# An antibody Fv against a Methyloligella YARHG domain protein

The surface covered by this antibody combined a helical stretch, the long loop after it, and the target's N-terminal tip. It offered exposed backbone for hydrogen bonding, along with aromatic and aliphatic side chains to lean against. The target was a YARHG domain-containing protein from Methyloligella, possibly just one domain of it.

Target sequence: MRLSATILGLGLAFGGAALSATPAAAYTCGELWWLRNQIYHANGYCFKTRNAINTFGNAGCLYDNANSMPMSTTDRDAVATIKQQERYQGCR

Starting Fv: VH: DVQLQQSGAELVRPGASVKLSCKASGYTFTDYFMHWVKQTPVHGLEWIGAIDPYDGRSAYSQKFKGKATKTADKSSSTAYMELRSLTSEDSAVYYCTIAGTLLSELNYWGQGTLVTVSS VL: DIVMTQSPKSMSMSVGERVTLSCKASENVNYLLSWYQQKPEQSPKLLIYGASNRYTGVPDRFTGSGSATDFTLTLSSVQAEDLADYYCGQGASRDITFGAGTKLELK

A model of the two together, with the target as the first chain:
Amino acid sequence: MRLSATILGLGLAFGGAALSATPAAAYTCGELWWLRNQIYHANGYCFKTRNAINTFGNAGCLYDNANSMPMSTTDRDAVATIKQQERYQGCR
Amino acid sequence: DVQLQQSGAELVRPGASVKLSCKASGYTFTDYFMHWVKQTPVHGLEWIGAIDPYDGRSAYSQKFKGKATKTADKSSSTAYMELRSLTSEDSAVYYCTIAGTLLSELNYWGQGTLVTVSS
Amino acid sequence: DIVMTQSPKSMSMSVGERVTLSCKASENVNYLLSWYQQKPEQSPKLLIYGASNRYTGVPDRFTGSGSATDFTLTLSSVQAEDLADYYCGQGASRDITFGAGTKLELK
Repeated sequence: MRLSATILGLGLAFGGAALSATPAAAYTCGELWWLRNQIYHANGYCFKTRNAINTFGNAGCLYDNANSMPMSTTDRDAVATIKQQERYQGCR
Repeated sequence: DVQLQQSGAELVRPGASVKLSCKASGYTFTDYFMHWVKQTPVHGLEWIGAIDPYDGRSAYSQKFKGKATKTADKSSSTAYMELRSLTSEDSAVYYCTIAGTLLSELNYWGQGTLVTVSS
Repeated sequence: DIVMTQSPKSMSMSVGERVTLSCKASENVNYLLSWYQQKPEQSPKLLIYGASNRYTGVPDRFTGSGSATDFTLTLSSVQAEDLADYYCGQGASRDITFGAGTKLELK
């Protein structure tokens, strides 16, 4: 099942100061890692690291190289956004 | 809502080929991998492989490479599986099925197609 | 391939009894274990995913537990409609593999 961009809000929040929105709570490094790899999993990526295999498995995976995955523009943009946030937070 | 409607039973001779169909409805066909599973009394459930209907790329269990070929037609929301060089070992019920969040979670199954290979 | 071993092969129970089915994996599959129910003349249905999560509509009497290599499916009080074959399946490796099944019969 492929994710849509609307699932990946770091941003919109409601209430608080005058704007009727509060920012969503920041995601932890573990949550960002999970969201990014869920997108890869949904697109059939064959994981190489023990942690990803233990979390998602490789059942029925199709693509050994992430560059060869035919990801939608929405999924590519979501991955890029998550990677940028991981870098910003200093995630390993 | 989600339905996987499989083609009818097949009675075929050894050496022939058969092409099974699985018509999907109630969801976006290209958003889910299609899996095929063989069932016999002797071996139980055996996973044959998966196809990404978005671009047609497929993975096969090692046992079924050379035996099974999967395709998908986006315009009709139909997955196909061809079994070739049939023998009595290919007599089985064949299911199409789709996964949920994890690809290992096969949460919607077709009704199955019985293939009988007899001389 | 990861071999899934189910036991027992079959069992006969009375309505209301507690039953426990075993599934063992030849390699660590973490929590990537599902349970399926197949009633006579029907296709399989997903009961449990992620070792312990009940799928939508599955009654509370079904409980999955375990991790790594040892898993159980427990029915707290068997009902007549639970007559079926039960299969476990793993999704850690590229090839999905299933156990041979356990047949639950009512006395």

All structures and binding effects here were computed, and none was tested experimentally. H: and L: mark the antibody's heavy and light chains, each numbered sequentially, and residues without a prefix belong to the target.

Mutant 1. H:p.Phe33His replaced a CDR-H1 ring that rested against Asn43, Gly44 and Leu62. Predicted affinity was higher, making this the best design so far. The histidine kept the Leu62 contact and hydrogen-bonded to Arg2, while H:Arg57 engaged Leu62 and its backbone. A smaller, polar ring may have suited this partly polar site.

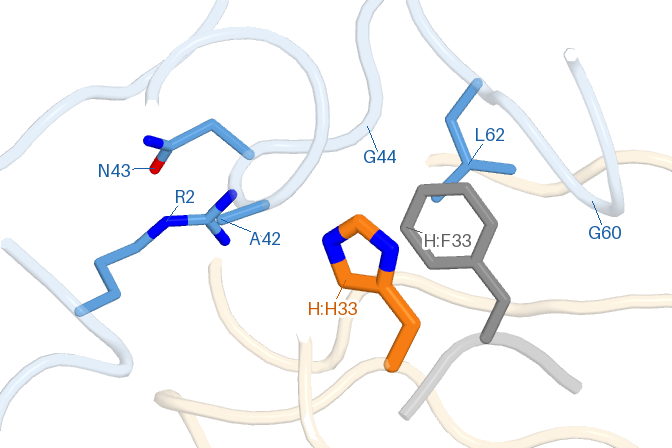
H:p.Phe33His near Arg2, Asn43, Gly44 and Leu62, with the old side chain gray, the new one orange and target residues blue. Throughout, dashed lines are the polar contacts of just the one model drawn; the description keeps to bonds found in a majority of the models.

Mutant 2. H:p.Ser58Ile, H:p.Leu102Lys and L:p.Gly91Tyr came together. The serine had grazed Leu62, the leucine had grazed Ile7 and Gln38, and the glycine had made backbone hydrogen bonds with Asn58 and Ala59. Computed binding went down, and the set was dropped. None of the new residues made firm contact, and the backbone bonds disappeared, perhaps because tyrosine crowded the closely paired loops.

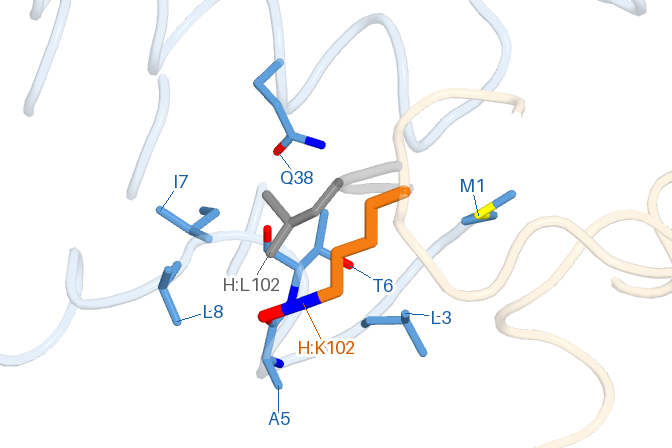
H:p.Leu102Lys near Met1, Ile7 and Gln38.

Mutant 3. H:p.Asp52Asn neutralized a CDR-H2 residue that formed a salt bridge with Arg2 and both touched and hydrogen-bonded to Tyr63. The calculation favored it, and it was kept. Asparagine retained only the hydrogen bond, so the contacts did not explain the gain. Possibly two nearby acids, H:Asp52 and H:Asp55, had been one too many.

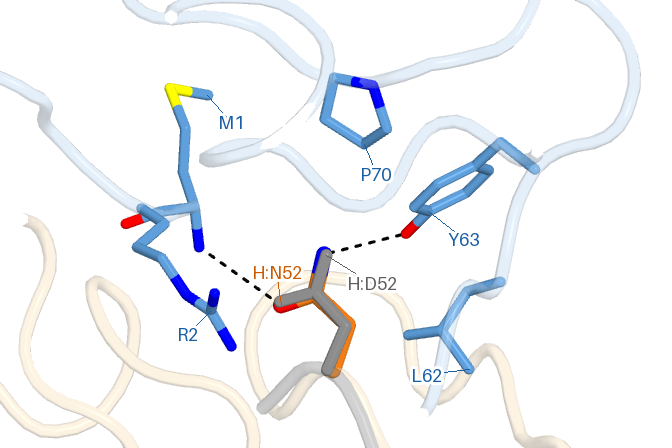
H:p.Asp52Asn beside Arg2, Leu62 and Tyr63.

Mutant 4. H:p.Gly100Asn altered a residue that brushed Arg2, and L:p.Leu32His one that lay against Phe56. The pair was predicted to be advantageous and was carried forward. H:Asn100 found no lasting partner, but L:His32 touched Phe56 and Gly57 and hydrogen-bonded to the backbone of Asn54 and Gly57. H:Asp55 also reached Pro70. Histidine's mix of packing and polarity was a plausible explanation, though neither replacement was tried alone.

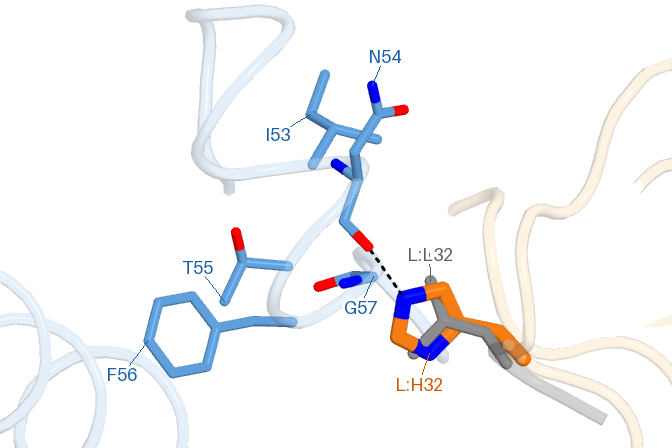
L:p.Leu32His beside Asn54, Phe56 and Gly57.

Mutant 5. H:p.Asn52Leu removed the amide that hydrogen-bonded to Tyr63. Predicted affinity was far lower, and asparagine stayed. The complex could not be modeled reliably, leaving no new contacts to interpret. Leucine is similar in size but has no polar group, suggesting that polarity mattered here.

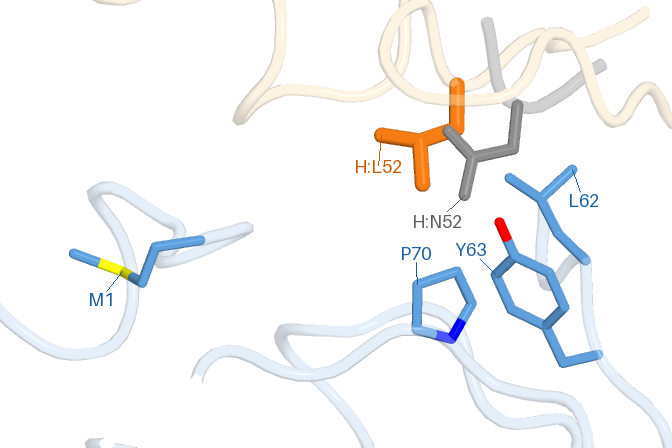
H:p.Asn52Leu near Leu62, Tyr63 and Pro70.

Mutant 6. H:p.Asp55Ile was paired with L:p.Ser93Thr. The aspartate had hydrogen-bonded to Tyr63 and touched both it and Pro70, while the serine had paired its backbone with Ala59. The combination was predicted to be severely damaging and was discarded. Threonine preserved the backbone bond, and isoleucine kept the packing but lost the hydrogen bond. H:Tyr54 and H:Arg57 also lost packing, so a disturbed CDR-H2 seemed the likelier cause.

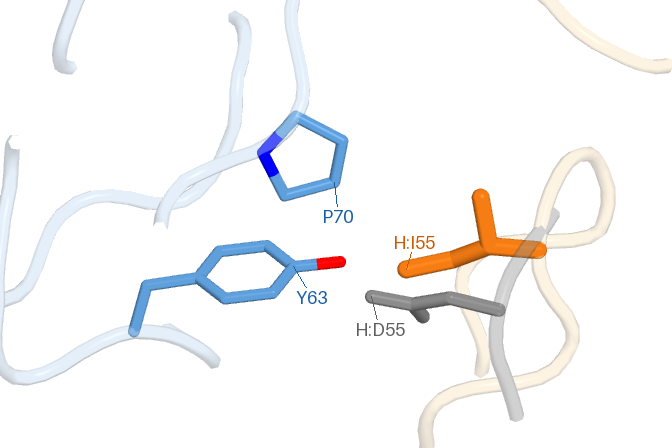
H:p.Asp55Ile beside Tyr63 and Pro70.

Mutant 7. H:p.Ala99Met and L:p.Tyr31Ile changed residues with no stable target contact, and L:p.Ala92Phe changed one whose backbone bonded to Asn58. Computed binding went up, and all three joined the best design so far. Methionine reached Ala59, and phenylalanine covered Ile53 and Asn54 while keeping the backbone bond. L:Ile31 stayed out of contact, and L:Arg94 gained Cys46. Added nonpolar packing probably helped, although the credit could not be divided.

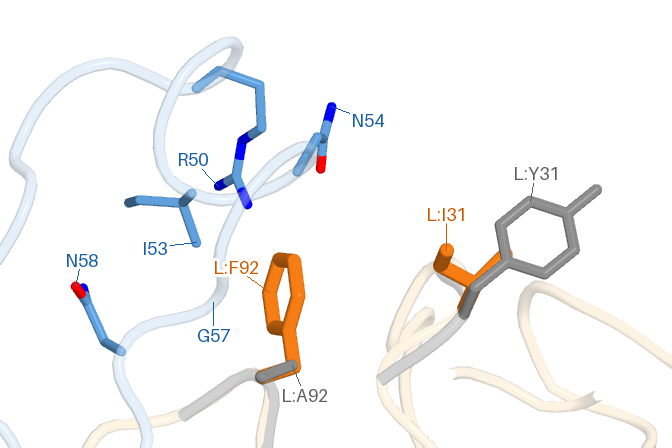
L:p.Ala92Phe and L:p.Tyr31Ile near Ile53, Asn54 and Asn58.

Mutant 8. H:p.His33Leu, H:p.Asp55Asn and H:p.Glu105Pro replaced, respectively, a contact with Leu62, a partner of Tyr63 and Pro70, and a residue with no regular target partner. The calculation strongly disfavored the set, which was dropped. Leucine still met Leu62 and asparagine still bonded to Tyr63, but position 55 lost its packing and H:Asn52 its hydrogen bond. CDR-H3 traded Ala42 and Ala59 for His41 and Phe56, possibly because proline reshaped it.

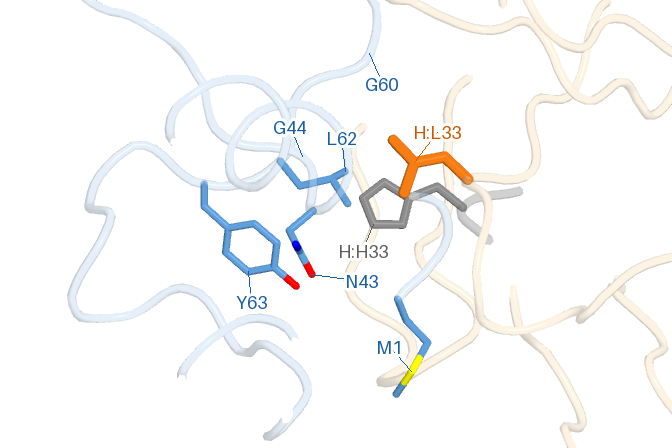
H:p.His33Leu near Asn43, Gly44 and Leu62.

Mutant 9. H:p.Arg57Gly, H:p.Ser58Asn and L:p.Ser93Thr were combined. The arginine had lain along Leu62 and Tyr63 and bonded to the Leu62 backbone, whereas both serines made only glancing contacts. Predicted affinity was about the same, and the best design so far stood. All three new residues merely skimmed the target, and L:Arg94 lost Cys46 and its Asp64 salt bridge while gaining packing against Gly60. The lost interactions were apparently dispensable in this combination.

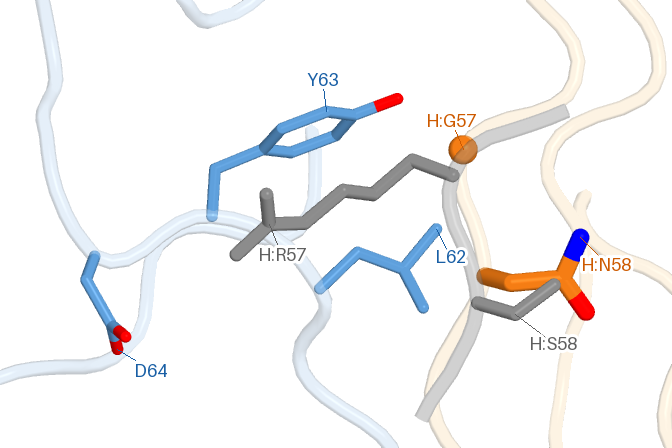
H:p.Arg57Gly and H:p.Ser58Asn near Leu62, Tyr63 and Asp64.

Mutant 10. H:p.Asp31Ala trimmed a residue in faint contact with Met1 and Arg2. It was predicted to be tolerated, without a gain, and was not kept. Alanine made no lasting contact, suggesting that this acid had contributed little.

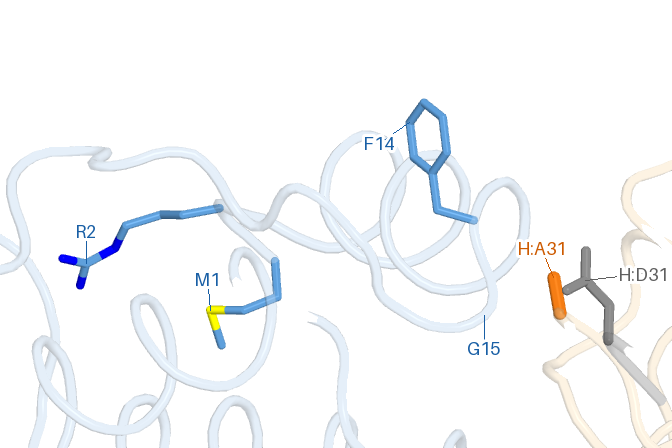
H:p.Asp31Ala near Met1 and Arg2.

Mutant 11. H:p.Asp55Asn, now alone, removed the charge from the residue against Tyr63 and Pro70. Computed binding went down, so aspartate remained. The hydrogen bond to Tyr63 survived, but the packing did not, and H:Tyr54 also let go of Pro70. With position 52 already neutral, the loop may have needed its remaining acid.

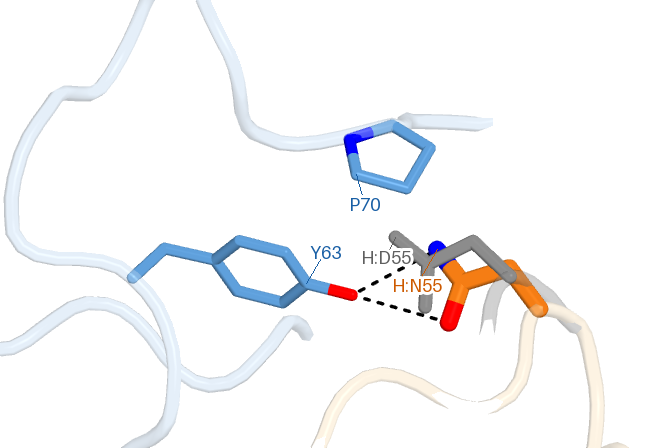
H:p.Asp55Asn beside Tyr63 and Pro70.

Mutant 12. H:p.Ala50Met, H:p.Arg57Ile and L:p.Gly91Gln replaced an alanine grazing Gly60 and Leu62, the arginine along Leu62 and Tyr63, and the glycine bonded to Asn58 and Ala59. Predicted affinity was much lower, and none was retained. Methionine and isoleucine both settled against Leu62, but the hydrogen bonds to the Leu62 and Asn58 backbones vanished. CDR-H3 lost its Ala42 and Ala59 contacts and its His41 hydrogen bond. Extra bulk at H:50 or L:91 may have displaced the target loop.

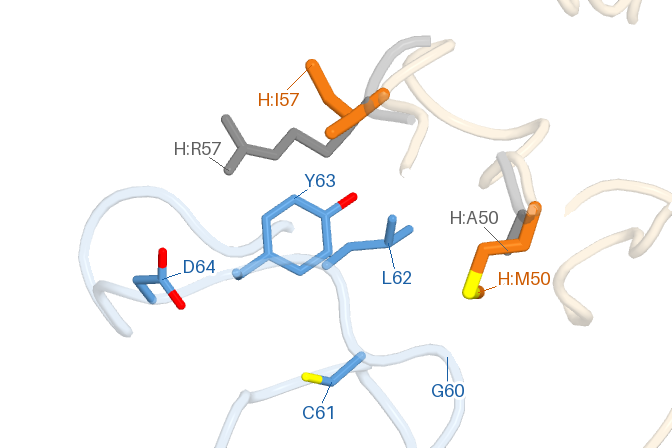
H:p.Arg57Ile and H:p.Ala50Met near Gly60, Leu62 and Tyr63.

Mutant 13. H:p.Asn52Asp and H:p.Asp55Gly changed two hydrogen-bond partners of Tyr63, while L:p.Ser93Thr changed a residue skimming Asn58 to Gly60. Computed binding held level, and the set was not adopted. H:Asp52 bonded to Tyr63 and restored the Arg2 salt bridge, glycine and threonine made little contact, and H:Tyr54 reached Arg2 and Met71. This fitted the idea that one acid sufficed, at either position.

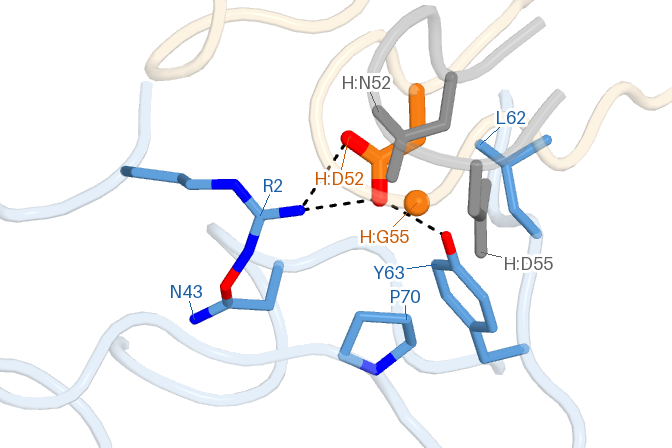
H:p.Asn52Asp and H:p.Asp55Gly near Arg2, Tyr63 and Pro70.

Mutant 14. H:p.Tyr54Leu replaced the ring resting on Pro70. The calculation showed no clear preference, so tyrosine stayed. Leucine made the same contact, implying that a nonpolar surface was enough.

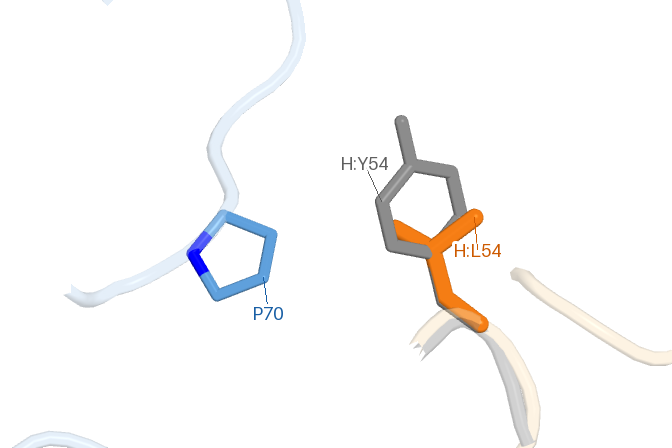
H:p.Tyr54Leu beside Pro70.

Mutant 15. H:p.Arg57Trp, L:p.Phe92Tyr and L:p.Arg94Ile changed the arginine along Leu62 and Tyr63, the ring over Ile53 and Asn54, and an arginine that touched Cys46 and Cys61, bonded to the Gly60 backbone and formed a salt bridge with Asp64. They were predicted to be highly damaging and were abandoned. No trustworthy arrangement of the complex emerged, so the cause remained unclear.

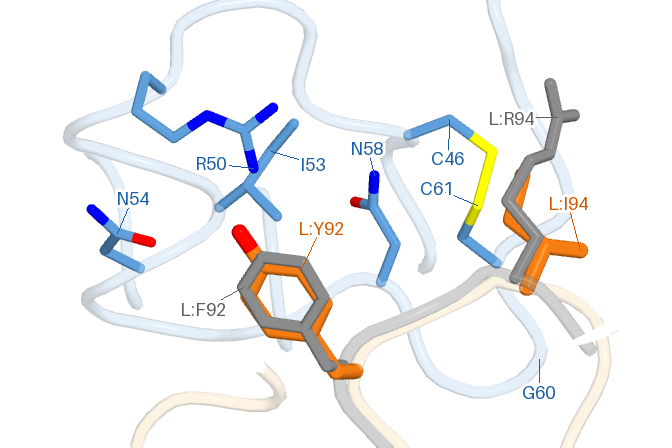
L:p.Phe92Tyr and L:p.Arg94Ile, overlaid on the earlier design's pose, near Cys46, Ile53, Asn54 and Cys61.

Mutant 16. H:p.Ser104Tyr enlarged a CDR-H3 residue that hydrogen-bonded to His41. Predicted affinity was essentially unchanged, and serine was retained. Tyrosine lay against His41 and Ala59 and bonded to the Ala59 backbone, but the His41 bond and the contact of H:Thr101 with Ala42 were lost. Gains and losses seemed to cancel.

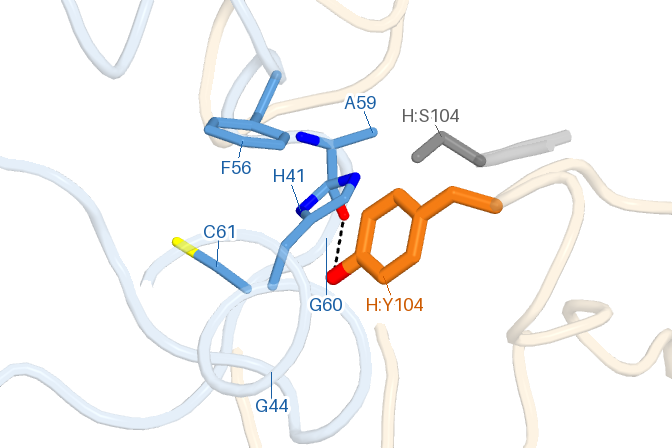
H:p.Ser104Tyr beside His41 and Ala59.

Mutant 17. H:p.Arg57Lys, H:p.Ala59Gly and L:p.Phe92Trp altered the partner of Leu62 and Tyr63, an alanine brushing Cys61 and Leu62, and the ring over Ile53 and Asn54. The set was predicted to be tolerated but no better, and was left behind. Lysine kept the packing without the backbone bond, while tryptophan covered Ile53 and hydrogen-bonded to Asn54. L:Arg94 lost its salt bridge. The similar side chains probably did much the same jobs.

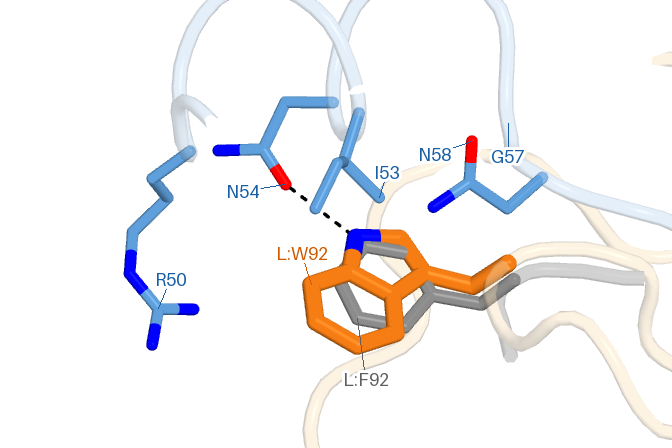
L:p.Phe92Trp beside Ile53, Asn54 and Asn58.

Mutant 18. H:p.His33Tyr and H:p.Asn52Trp enlarged the residues touching Leu62 and hydrogen-bonding to Tyr63, respectively. Computed binding went down sharply, and the pair was rejected. Tyrosine bonded to the backbone of Ala42 and Gly44, while tryptophan lay against Tyr63 and Pro70 without a hydrogen bond. H:Asp55 lost its packing there, suggesting that the large ring had pushed it aside.

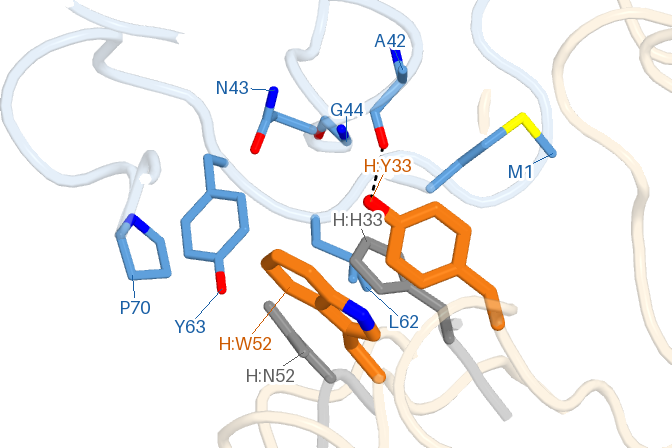
H:p.His33Tyr and H:p.Asn52Trp near Ala42, Gly44, Tyr63 and Pro70.

The best design overall was mutant 7, with a confidently modeled interface and far higher predicted affinity than the start. It carried H:p.Phe33His, H:p.Asp52Asn, H:p.Ala99Met, H:p.Gly100Asn, L:p.Tyr31Ile, L:p.Leu32His and L:p.Ala92Phe.

Final Fv: VH: DVQLQQSGAELVRPGASVKLSCKASGYTFTDYHMHWVKQTPVHGLEWIGAINPYDGRSAYSQKFKGKATKTADKSSSTAYMELRSLTSEDSAVYYCTIMNTLLSELNYWGQGTLVTVSS VL: DIVMTQSPKSMSMSVGERVTLSCKASENVNIHLSWYQQKPEQSPKLLIYGASNRYTGVPDRFTGSGSATDFTLTLSSVQAEDLADYYCGQGFSRDITFGAGTKLELK

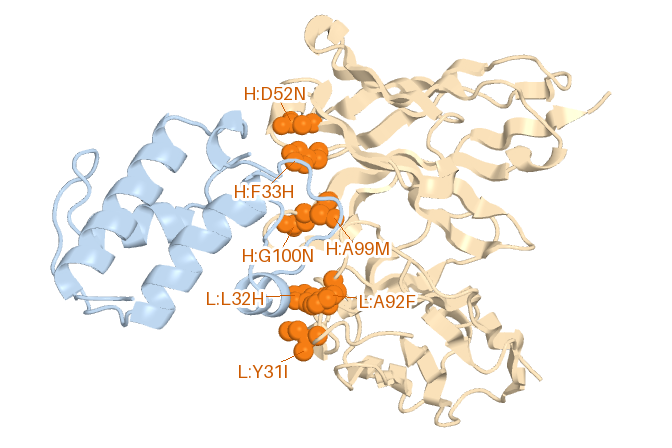
The final complex, with the target pale blue, the binder pale orange and side chains differing from the start as orange spheres.

The predictions favored a binder that gripped the target from Ile53 to Tyr63 and at Pro70. On the heavy chain, that meant histidine at H:33 against Leu62 and small polar residues facing Tyr63, with H:Asn52 and H:Asp55 as the retained pair and a single acid apparently best. H:Tyr54 could be swapped for leucine, and H:31, H:57 and H:104 also allowed some variation.

On the light chain, the favored design used L:Gly91 and its neighbors to pair with the backbone from Asn58 to Gly60, L:His32 to bond to exposed backbone around Phe56, and an aromatic ring at L:92 to cover Ile53. H:Met99 added packing at Ala59, though it, L:His32 and L:Phe92 were introduced only in combinations. The calculations argued against hydrophobic residues at H:52 and against leaving both H:52 and H:55 uncharged. Less directly, they warned against isoleucine at H:55 and larger residues at L:91, each seen only in disfavored combinations.